Substitutions in a minibinder against a Mycobacteriales NAD(P)H-binding protein

The target was an NAD(P)H-binding protein from Mycobacteriales.

Target sequence: MSTITIIGGHGKVALLAAPLLVEAGHTVRSVIRKEEQAADVEATGAQAVVADVEKLDEQGIAEVLAGSDAVVWSAGVGGGDDERTWALDRDAAIRTMDATRAAGIRRFIMVSFYGSRLVDGKFPGVEEGEGMYAYFNAKAQADDYLRIKSGLDWTVLGQS

Starting minibinder sequence: GEKEKVKRLMREIDPDFDEEKLNRIFSENEDDIEEALEKLIETGDMSEFLKEIKKIIKDKDDFDFLMETVVEAIRLKAIREFIKEFKEEGEQ

Predicted complex (target, then binder):
Amino acid sequence: MSTITIIGGHGKVALLAAPLLVEAGHTVRSVIRKEEQAADVEATGAQAVVADVEKLDEQGIAEVLAGSDAVVWSAGVGGGDDERTWALDRDAAIRTMDATRAAGIRRFIMVSFYGSRLVDGKFPGVEEGEGMYAYFNAKAQADDYLRIKSGLDWTVLGQS
Amino acid sequence: GEKEKVKRLMREIDPDFDEEKLNRIFSENEDDIEEALEKLIETGDMSEFLKEIKKIIKDKDDFDFLMETVVEAIRLKAIREFIKEFKEEGEQ
């Protein structure tokens, strides 16, 4: 049995994943932005934890994560807001990785996309101004930090 | 094919998913989009998938819709596969 904290716990994929983890015998803490989301989370068998990681500094996030055996990053902007995509999918994700390390937690799982990588500092196959540029590049930059600089026992989901 | 697998995953994710829009996008270039998806699943290379879809779909809204759909479906597939492995780790 492990305590697993999911960032982005009210996301549709996270809501489908939480009951599977609970059924497997884990304690699940689902981090959500709004109190009204708690009922959906609790229906999965997870514990709702209300905190907005976009607005917290590293120490604030580490306090949210305290006691976890593993952190799952499942948060993300669903498209259409590039500025927030950089702030959440890259910046808050990286800050959460640093907070995970600061809290003494080693295991970090990133929910990402197939083939996430950087070539000359960019995700290849999409250019500025093209659809989903911010999404792919924000996540690829966060994944690169996780692999190279975070110091965590990482898994990036979607790798072959 | 792969269109039907994507639709099944999306029905679980979002009961209000716009299947009619997905069907229309596929119907305009069905063989080409199916081939690109097969390659994505085999190779795990989103970069090549993006390059292929840019040749096929010129409408920005349709491009964004297809890409968001594929990304989200793969996220569900990936997390389910991981949970089986994580369950094995937790038993040690």

All structures and outcomes described here were predicted by computation and assessed at the binding interface, not measured.

The first candidate put leucine in place of Ile79, in the binder's fifth helix, and predicted affinity was about unchanged. Isoleucine lay against the target's Ala17 and Leu157. Leucine kept these contacts and also reached Val111, but exchanging similar hydrophobic side chains brought no clear benefit. The starting design remained the current lead.

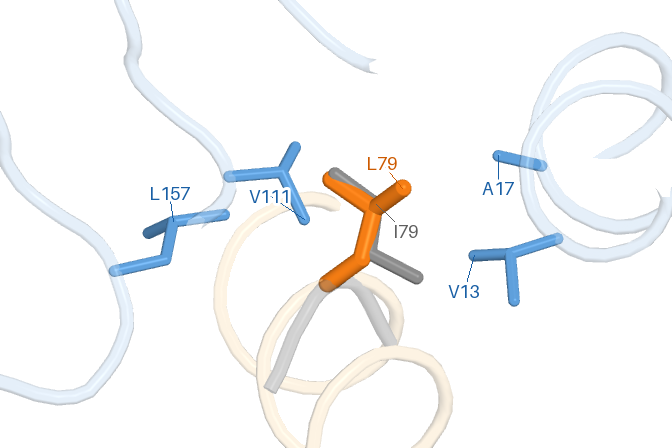
Leucine in place of binder Ile79 near target Val13, Ala17, Val111 and Leu157, with the old side chain gray, the new one orange and target residues blue. The close-ups each come from a single predicted structure, whose polar contacts are dashed; the text follows the consensus of the predictions, so the two can differ.

With phenylalanine in place of Arg75, in the same helix, the binder was predicted to bind far more weakly. Arginine had hydrogen-bonded to the target's Ser74, including its backbone, and rested on Val111. The ring touched Val111, Ser112 and Phe113 but made no hydrogen bonds, and binder Glu72 and Ile79 lost contacts. A rigid, uncharged group seemed poorly suited to this partly polar site.

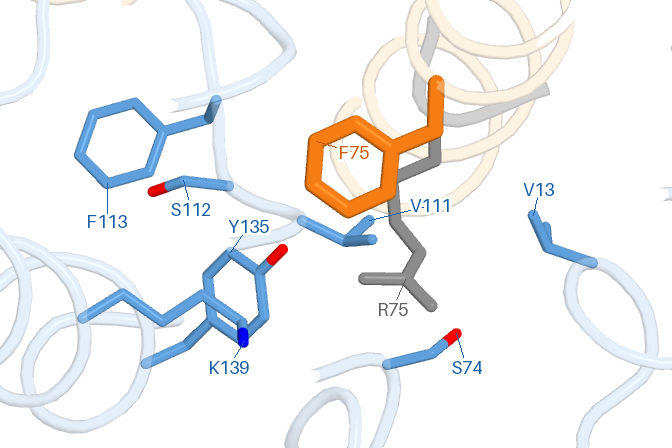
Phenylalanine in place of binder Arg75, with target Ser74, Val111, Ser112 and Phe113.

Phenylalanine in place of Ile79 scored level with the current lead. The larger side chain retained the target's Ala17 and Leu157 and added Val13, Val72 and Val111. This hydrophobic patch apparently had room for a ring without rewarding it, and isoleucine stayed.

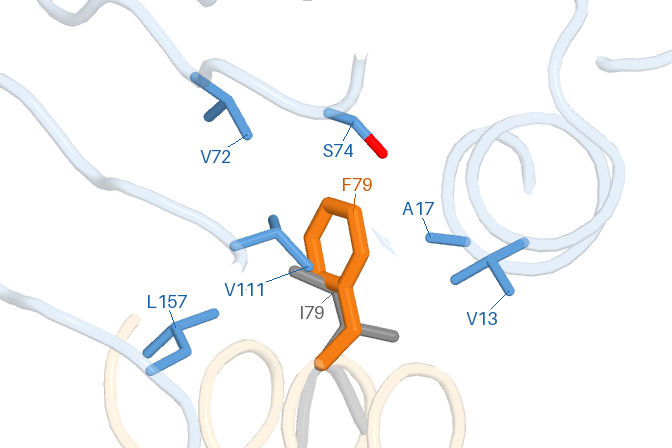
Phenylalanine in place of binder Ile79, with target Val13, Ala17, Val72, Val111 and Leu157.

Asparagine in place of Leu40, in the third helix, was expected to reduce affinity. Leucine had packed against the target's Tyr114, which the shorter, polar asparagine only grazed. Binder Met46, Phe86 and Lys87 also lost contacts. The tyrosine ring probably needed a hydrophobic partner here, and the substitution was dropped.

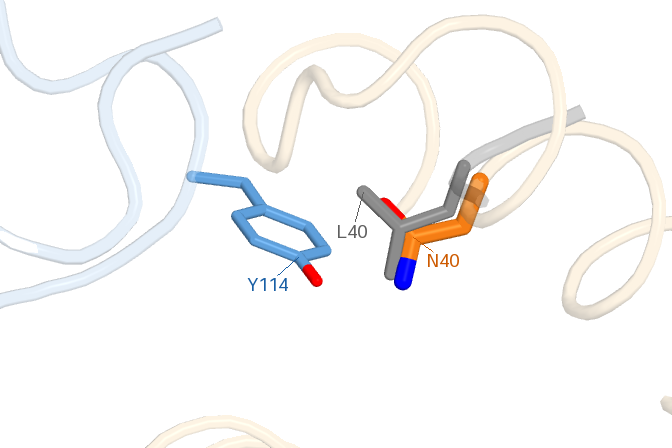
Asparagine in place of binder Leu40, with target Tyr114.

Histidine in place of Glu68, in the fifth helix, left predicted affinity much as it was. Both residues lay against the target's Met132, and histidine added a hydrogen bond to the backbone of target Gly78. Such a bond may only repay the cost of displacing water. The current lead was unchanged.

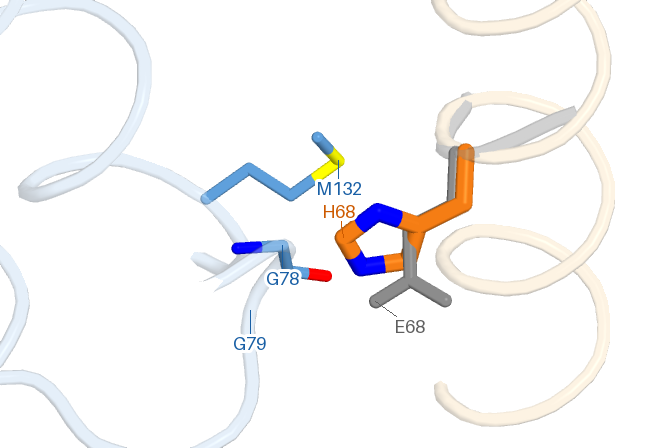
Histidine in place of binder Glu68, with target Gly78, Gly79 and Met132.

A candidate with leucine in place of Ile13, in the first helix, scored about the same as the current lead. Isoleucine touched the target's Lys12, while leucine extended to Val13 and Leu16 as well. Meanwhile binder Glu72 lost its contact with target Val13, so the packing may simply have been redistributed. Isoleucine was retained.

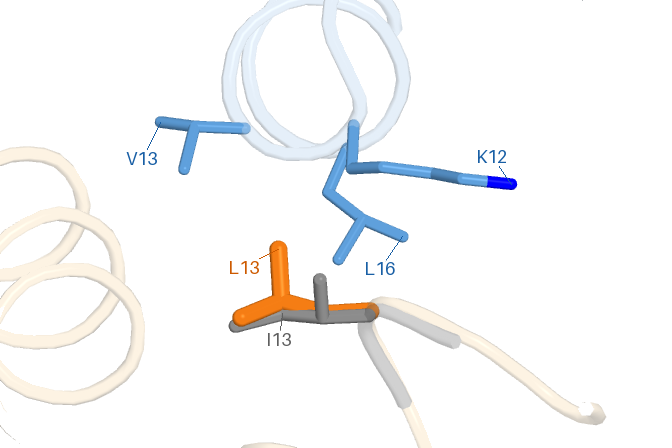
Leucine in place of binder Ile13, with target Lys12, Val13 and Leu16.

The next candidate combined leucine in place of Ile41, histidine in place of Leu50 and asparagine in place of Lys54. Predicted affinity held roughly steady. Position 41, in the third helix, only brushed the target's Tyr114 with either residue. In the fourth helix, Leu50 had contacted target Phe123, Gly125 and Phe136; histidine kept Phe136, met Val126 and Glu130, and hydrogen-bonded to the Gly131 backbone. Asparagine traded lysine's salt bridge with Glu130 and its bond to the Gly125 backbone for a hydrogen bond to Glu130. Gains and losses may have cancelled, and none of the three was kept.

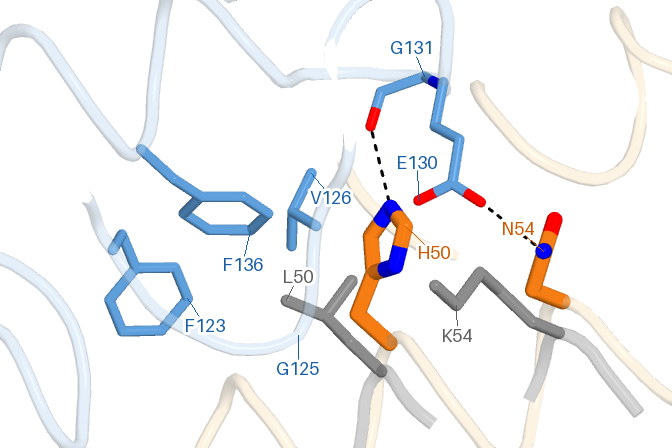
Histidine and asparagine in place of binder Leu50 and Lys54, with target Phe123, Gly125, Val126, Glu130, Gly131 and Phe136.

Lysine in place of Met67, in the fifth helix, made no clear difference to predicted affinity. Methionine had nestled against the target's Met132 and Phe136, whereas lysine hydrogen-bonded to the Gly131 backbone. Binder Val71 picked up the contact with Met132, perhaps compensating in part. The substitution was not carried forward.

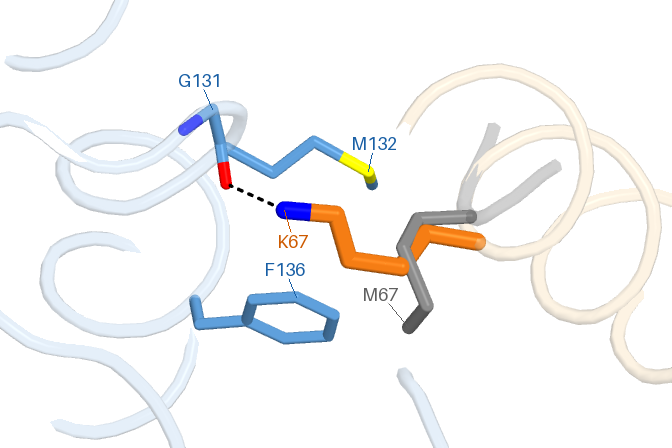
Lysine in place of binder Met67, with target Gly131, Met132 and Phe136.

Predicted affinity decreased with phenylalanine in place of Leu76, further along that helix. The ring preserved leucine's contact with the target's Leu16 and added Val13, but a distant backbone hydrogen bond between binder Met46 and target Tyr114 disappeared. The extra bulk may have shifted how the binder sat, and leucine stayed.

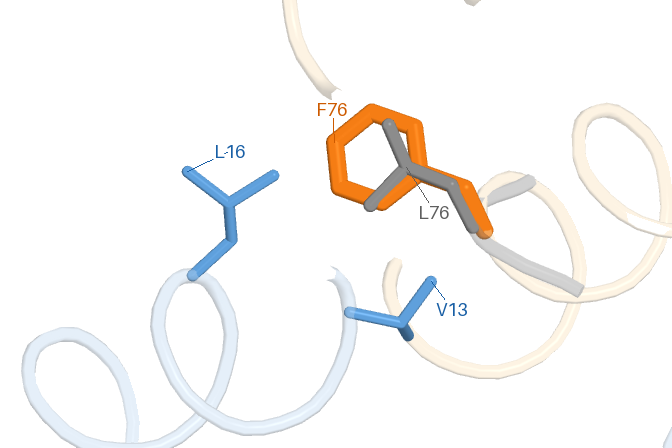
Phenylalanine in place of binder Leu76, with target Val13 and Leu16.

Aspartate in place of Glu12, in the binder's first helix, scored on a par with the current lead. Either acidic residue made only glancing contact with the target's Leu16, so shortening the side chain probably had little to disturb. It was not adopted.

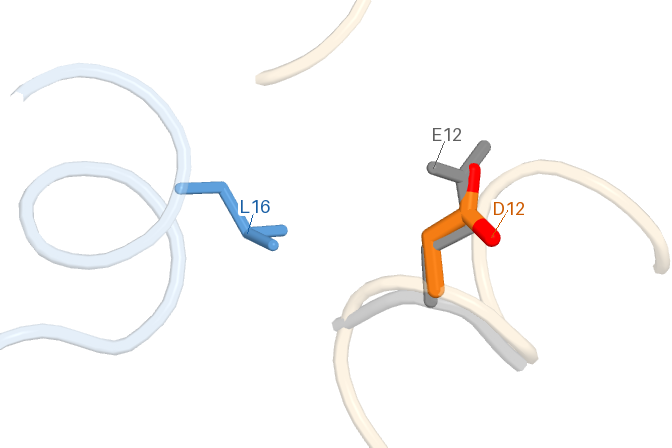
Aspartate in place of binder Glu12, with target Leu16.

Methionine in place of Arg75 scored below the current lead. It gave up arginine's hydrogen bonds to the target's Ser74 and spread across Val13, Val111, Ser112, Phe113 and Leu157. The backbone bond from binder Met46 to target Tyr114 was also lost. As with phenylalanine, broader nonpolar contact did not appear to make up for removing a charged, polar tip, and arginine remained.

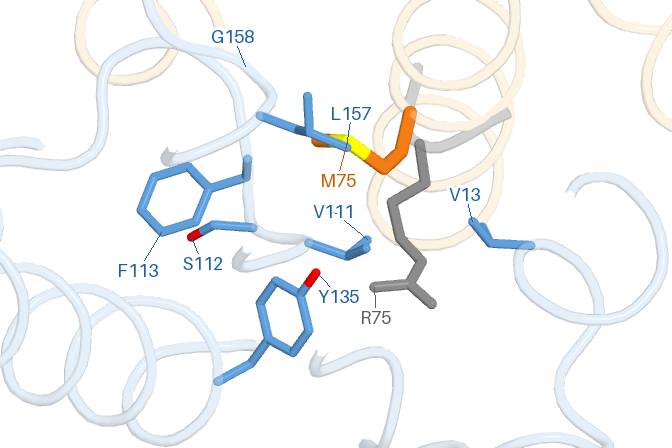
Methionine in place of binder Arg75, with target Val13, Val111, Ser112, Phe113 and Leu157.

With serine in place of Glu72, in the fifth helix, the binder was predicted to bind more weakly. Glutamate had leaned on the target's Val13, while serine made no lasting contact. That loss alone did not explain the result, since several neutral candidates had shared it. Glutamate's charge or its greater tendency to form helices may have mattered, and it was kept.

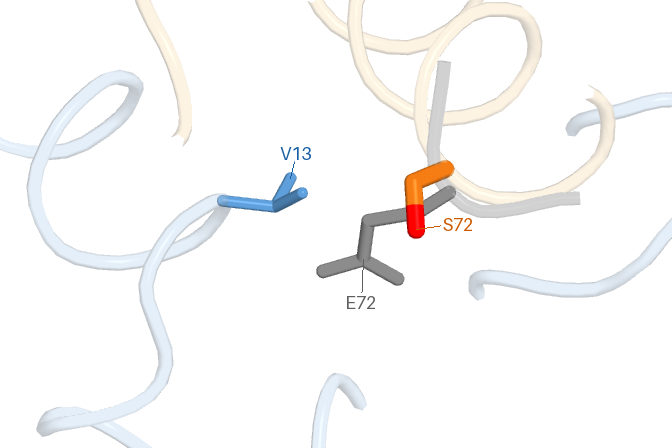
Serine in place of binder Glu72, with target Val13.

Lysine in place of Arg75 was expected to enhance affinity. It lacked arginine's hydrogen bonds to the target's Ser74, kept the Val111 contact and reached Val13. Those bonds were therefore dispensable, and their loss was unlikely to be the whole reason phenylalanine and methionine had fared poorly. Taken together, the variants suggested a preference for a positive charge on a slim, flexible chain. This candidate became the current lead.

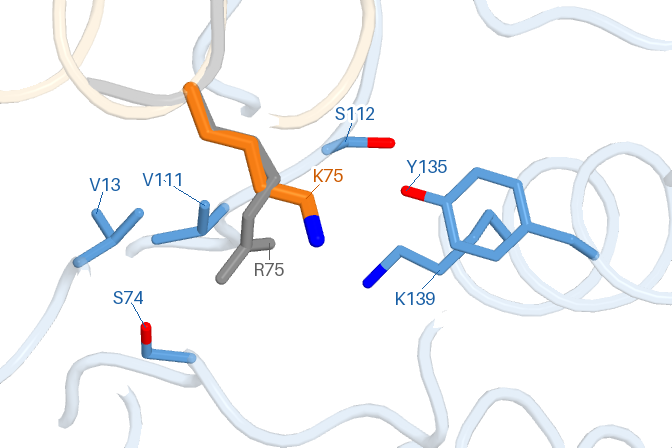
Lysine in place of binder Arg75, with target Val13, Ser74, Val111 and Tyr135.

Proline in place of Leu40, tyrosine in place of Phe82 and tyrosine in place of Phe86 together scored far below the current lead. Proline lost leucine's hold on the target's Tyr114. Near the end of the fifth helix, Tyr82 kept the contacts with target Ile109, Thr155 and Leu157 and added a hydrogen bond to Arg107, while Tyr86 no longer rested on His26. Proline can disrupt a helix, and asparagine had already been unfavorable there, but the decrease could not be assigned to one substitution. All three were discarded.

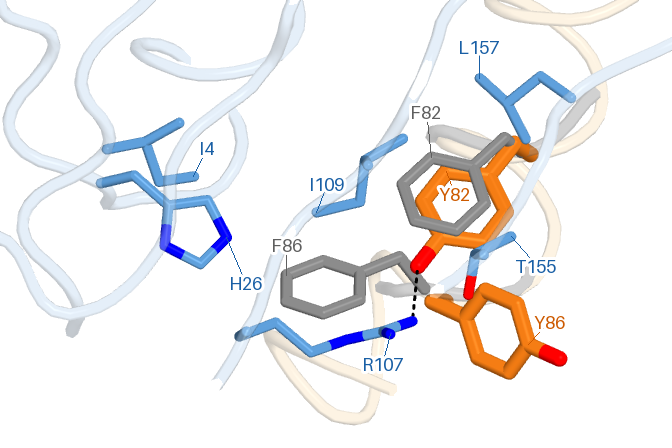
Tyrosines in place of binder Phe82 and Phe86, with target His26, Arg107, Ile109, Thr155 and Leu157.

Another candidate carried alanine in place of Ile41, glutamine in place of Ile74 and leucine in place of Ala78, and predicted affinity increased. Alanine gave up only a marginal contact with the target's Tyr114. In the fifth helix, glutamine lay against Tyr114 as isoleucine had, and also hydrogen-bonded to its backbone. Ala78 had scarcely reached target Leu157 and Gly158, whereas leucine contacted both, along with Tyr114. Binder Met46 gained contact with that tyrosine too. Filling a gap and satisfying a backbone polar group were plausible contributions, though neither was tested alone. All three substitutions joined Lys75 in the current lead.

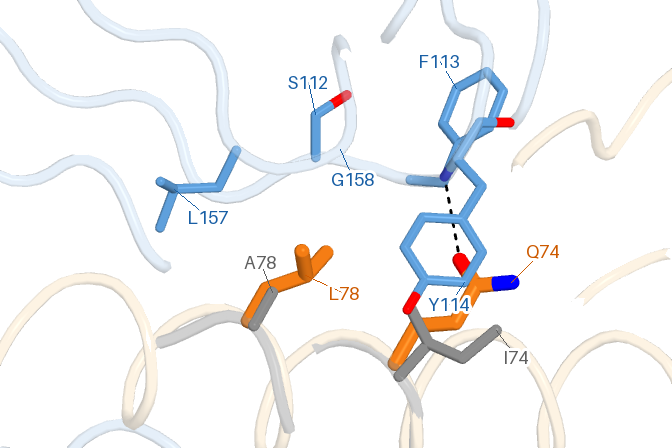
Glutamine and leucine in place of binder Ile74 and Ala78, with target Tyr114, Leu157 and Gly158.

Phenylalanine in place of each of Asp45, Gln74 and Leu76 was expected to reduce affinity sharply. In the loop before the fourth helix, Asp45 had formed a salt bridge with the target's Arg117, which the ring hardly touched. Phe74 still met target Tyr114 but could not supply glutamine's hydrogen bond. Phe76 again added target Val13 to Leu16, a change already unfavorable alone. The lost polar pairings probably added to the penalty, although their shares were unknown, and the current lead stood.

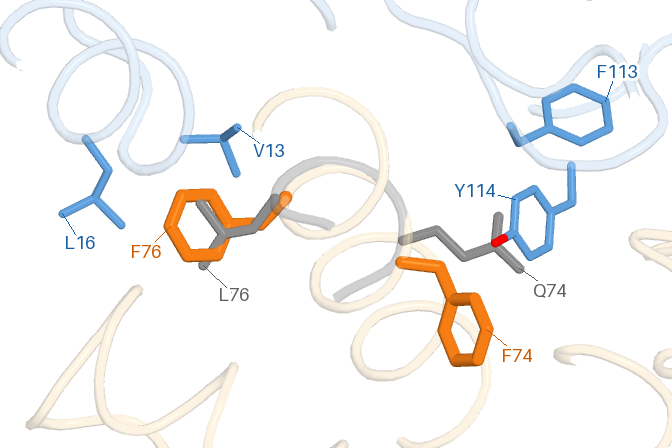
Phenylalanines in place of binder Gln74 and Leu76, with target Val13, Leu16, Phe113 and Tyr114.

The best design overall thus carried Ala41, Gln74, Lys75 and Leu78. It was predicted to bind more tightly than the starting design, and its interface was modelled with confidence.

Final minibinder sequence: GEKEKVKRLMREIDPDFDEEKLNRIFSENEDDIEEALEKLAETGDMSEFLKEIKKIIKDKDDFDFLMETVVEAQKLKLIREFIKEFKEEGEQ

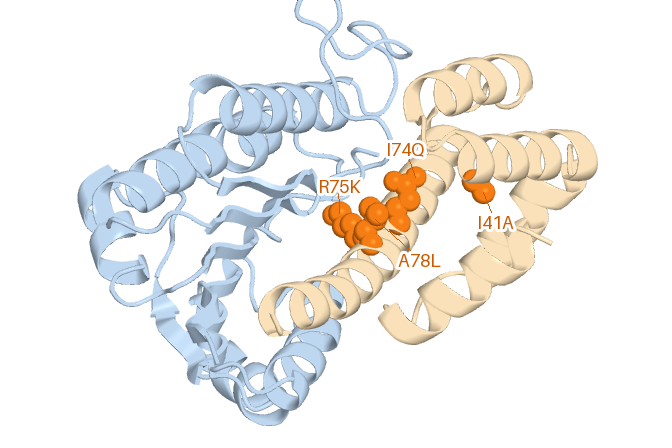
The whole final complex, with the target pale blue, the binder pale orange and side chains that differ from the start as orange spheres.

Against this target, the predictions favored a binder that surrounded the target's Tyr114, using hydrophobic side chains at Leu40, Met46 and Leu78 and a hydrogen-bonding one at Gln74, although positions 74 and 78 improved only as part of a group. The binder's Gly44 and Met46 paired with the backbone of the same target loop. Along the fifth helix, binder Val71, Leu76, Ile79, Phe82, Ile83 and Phe86 covered a largely hydrophobic surface that included target Leu16, Ala17, Leu21, Ile109, Phe136 and Leu157. Position 75 did best with lysine, glutamate was preferred to serine at 72, and Asp45 offered a matching charge to target Arg117. Positions 12, 13, 67, 68 and 79 tolerated the alternatives tried.

The predictions argued against uncharged hydrophobic residues at 75, an aromatic ring at 76, and asparagine or probably proline at 40. They also counselled caution in trading the polar residues at 45 and 74 for rings. Extra contacts alone often brought no predicted gain, and what appeared to count was a side chain whose size and polarity matched its site.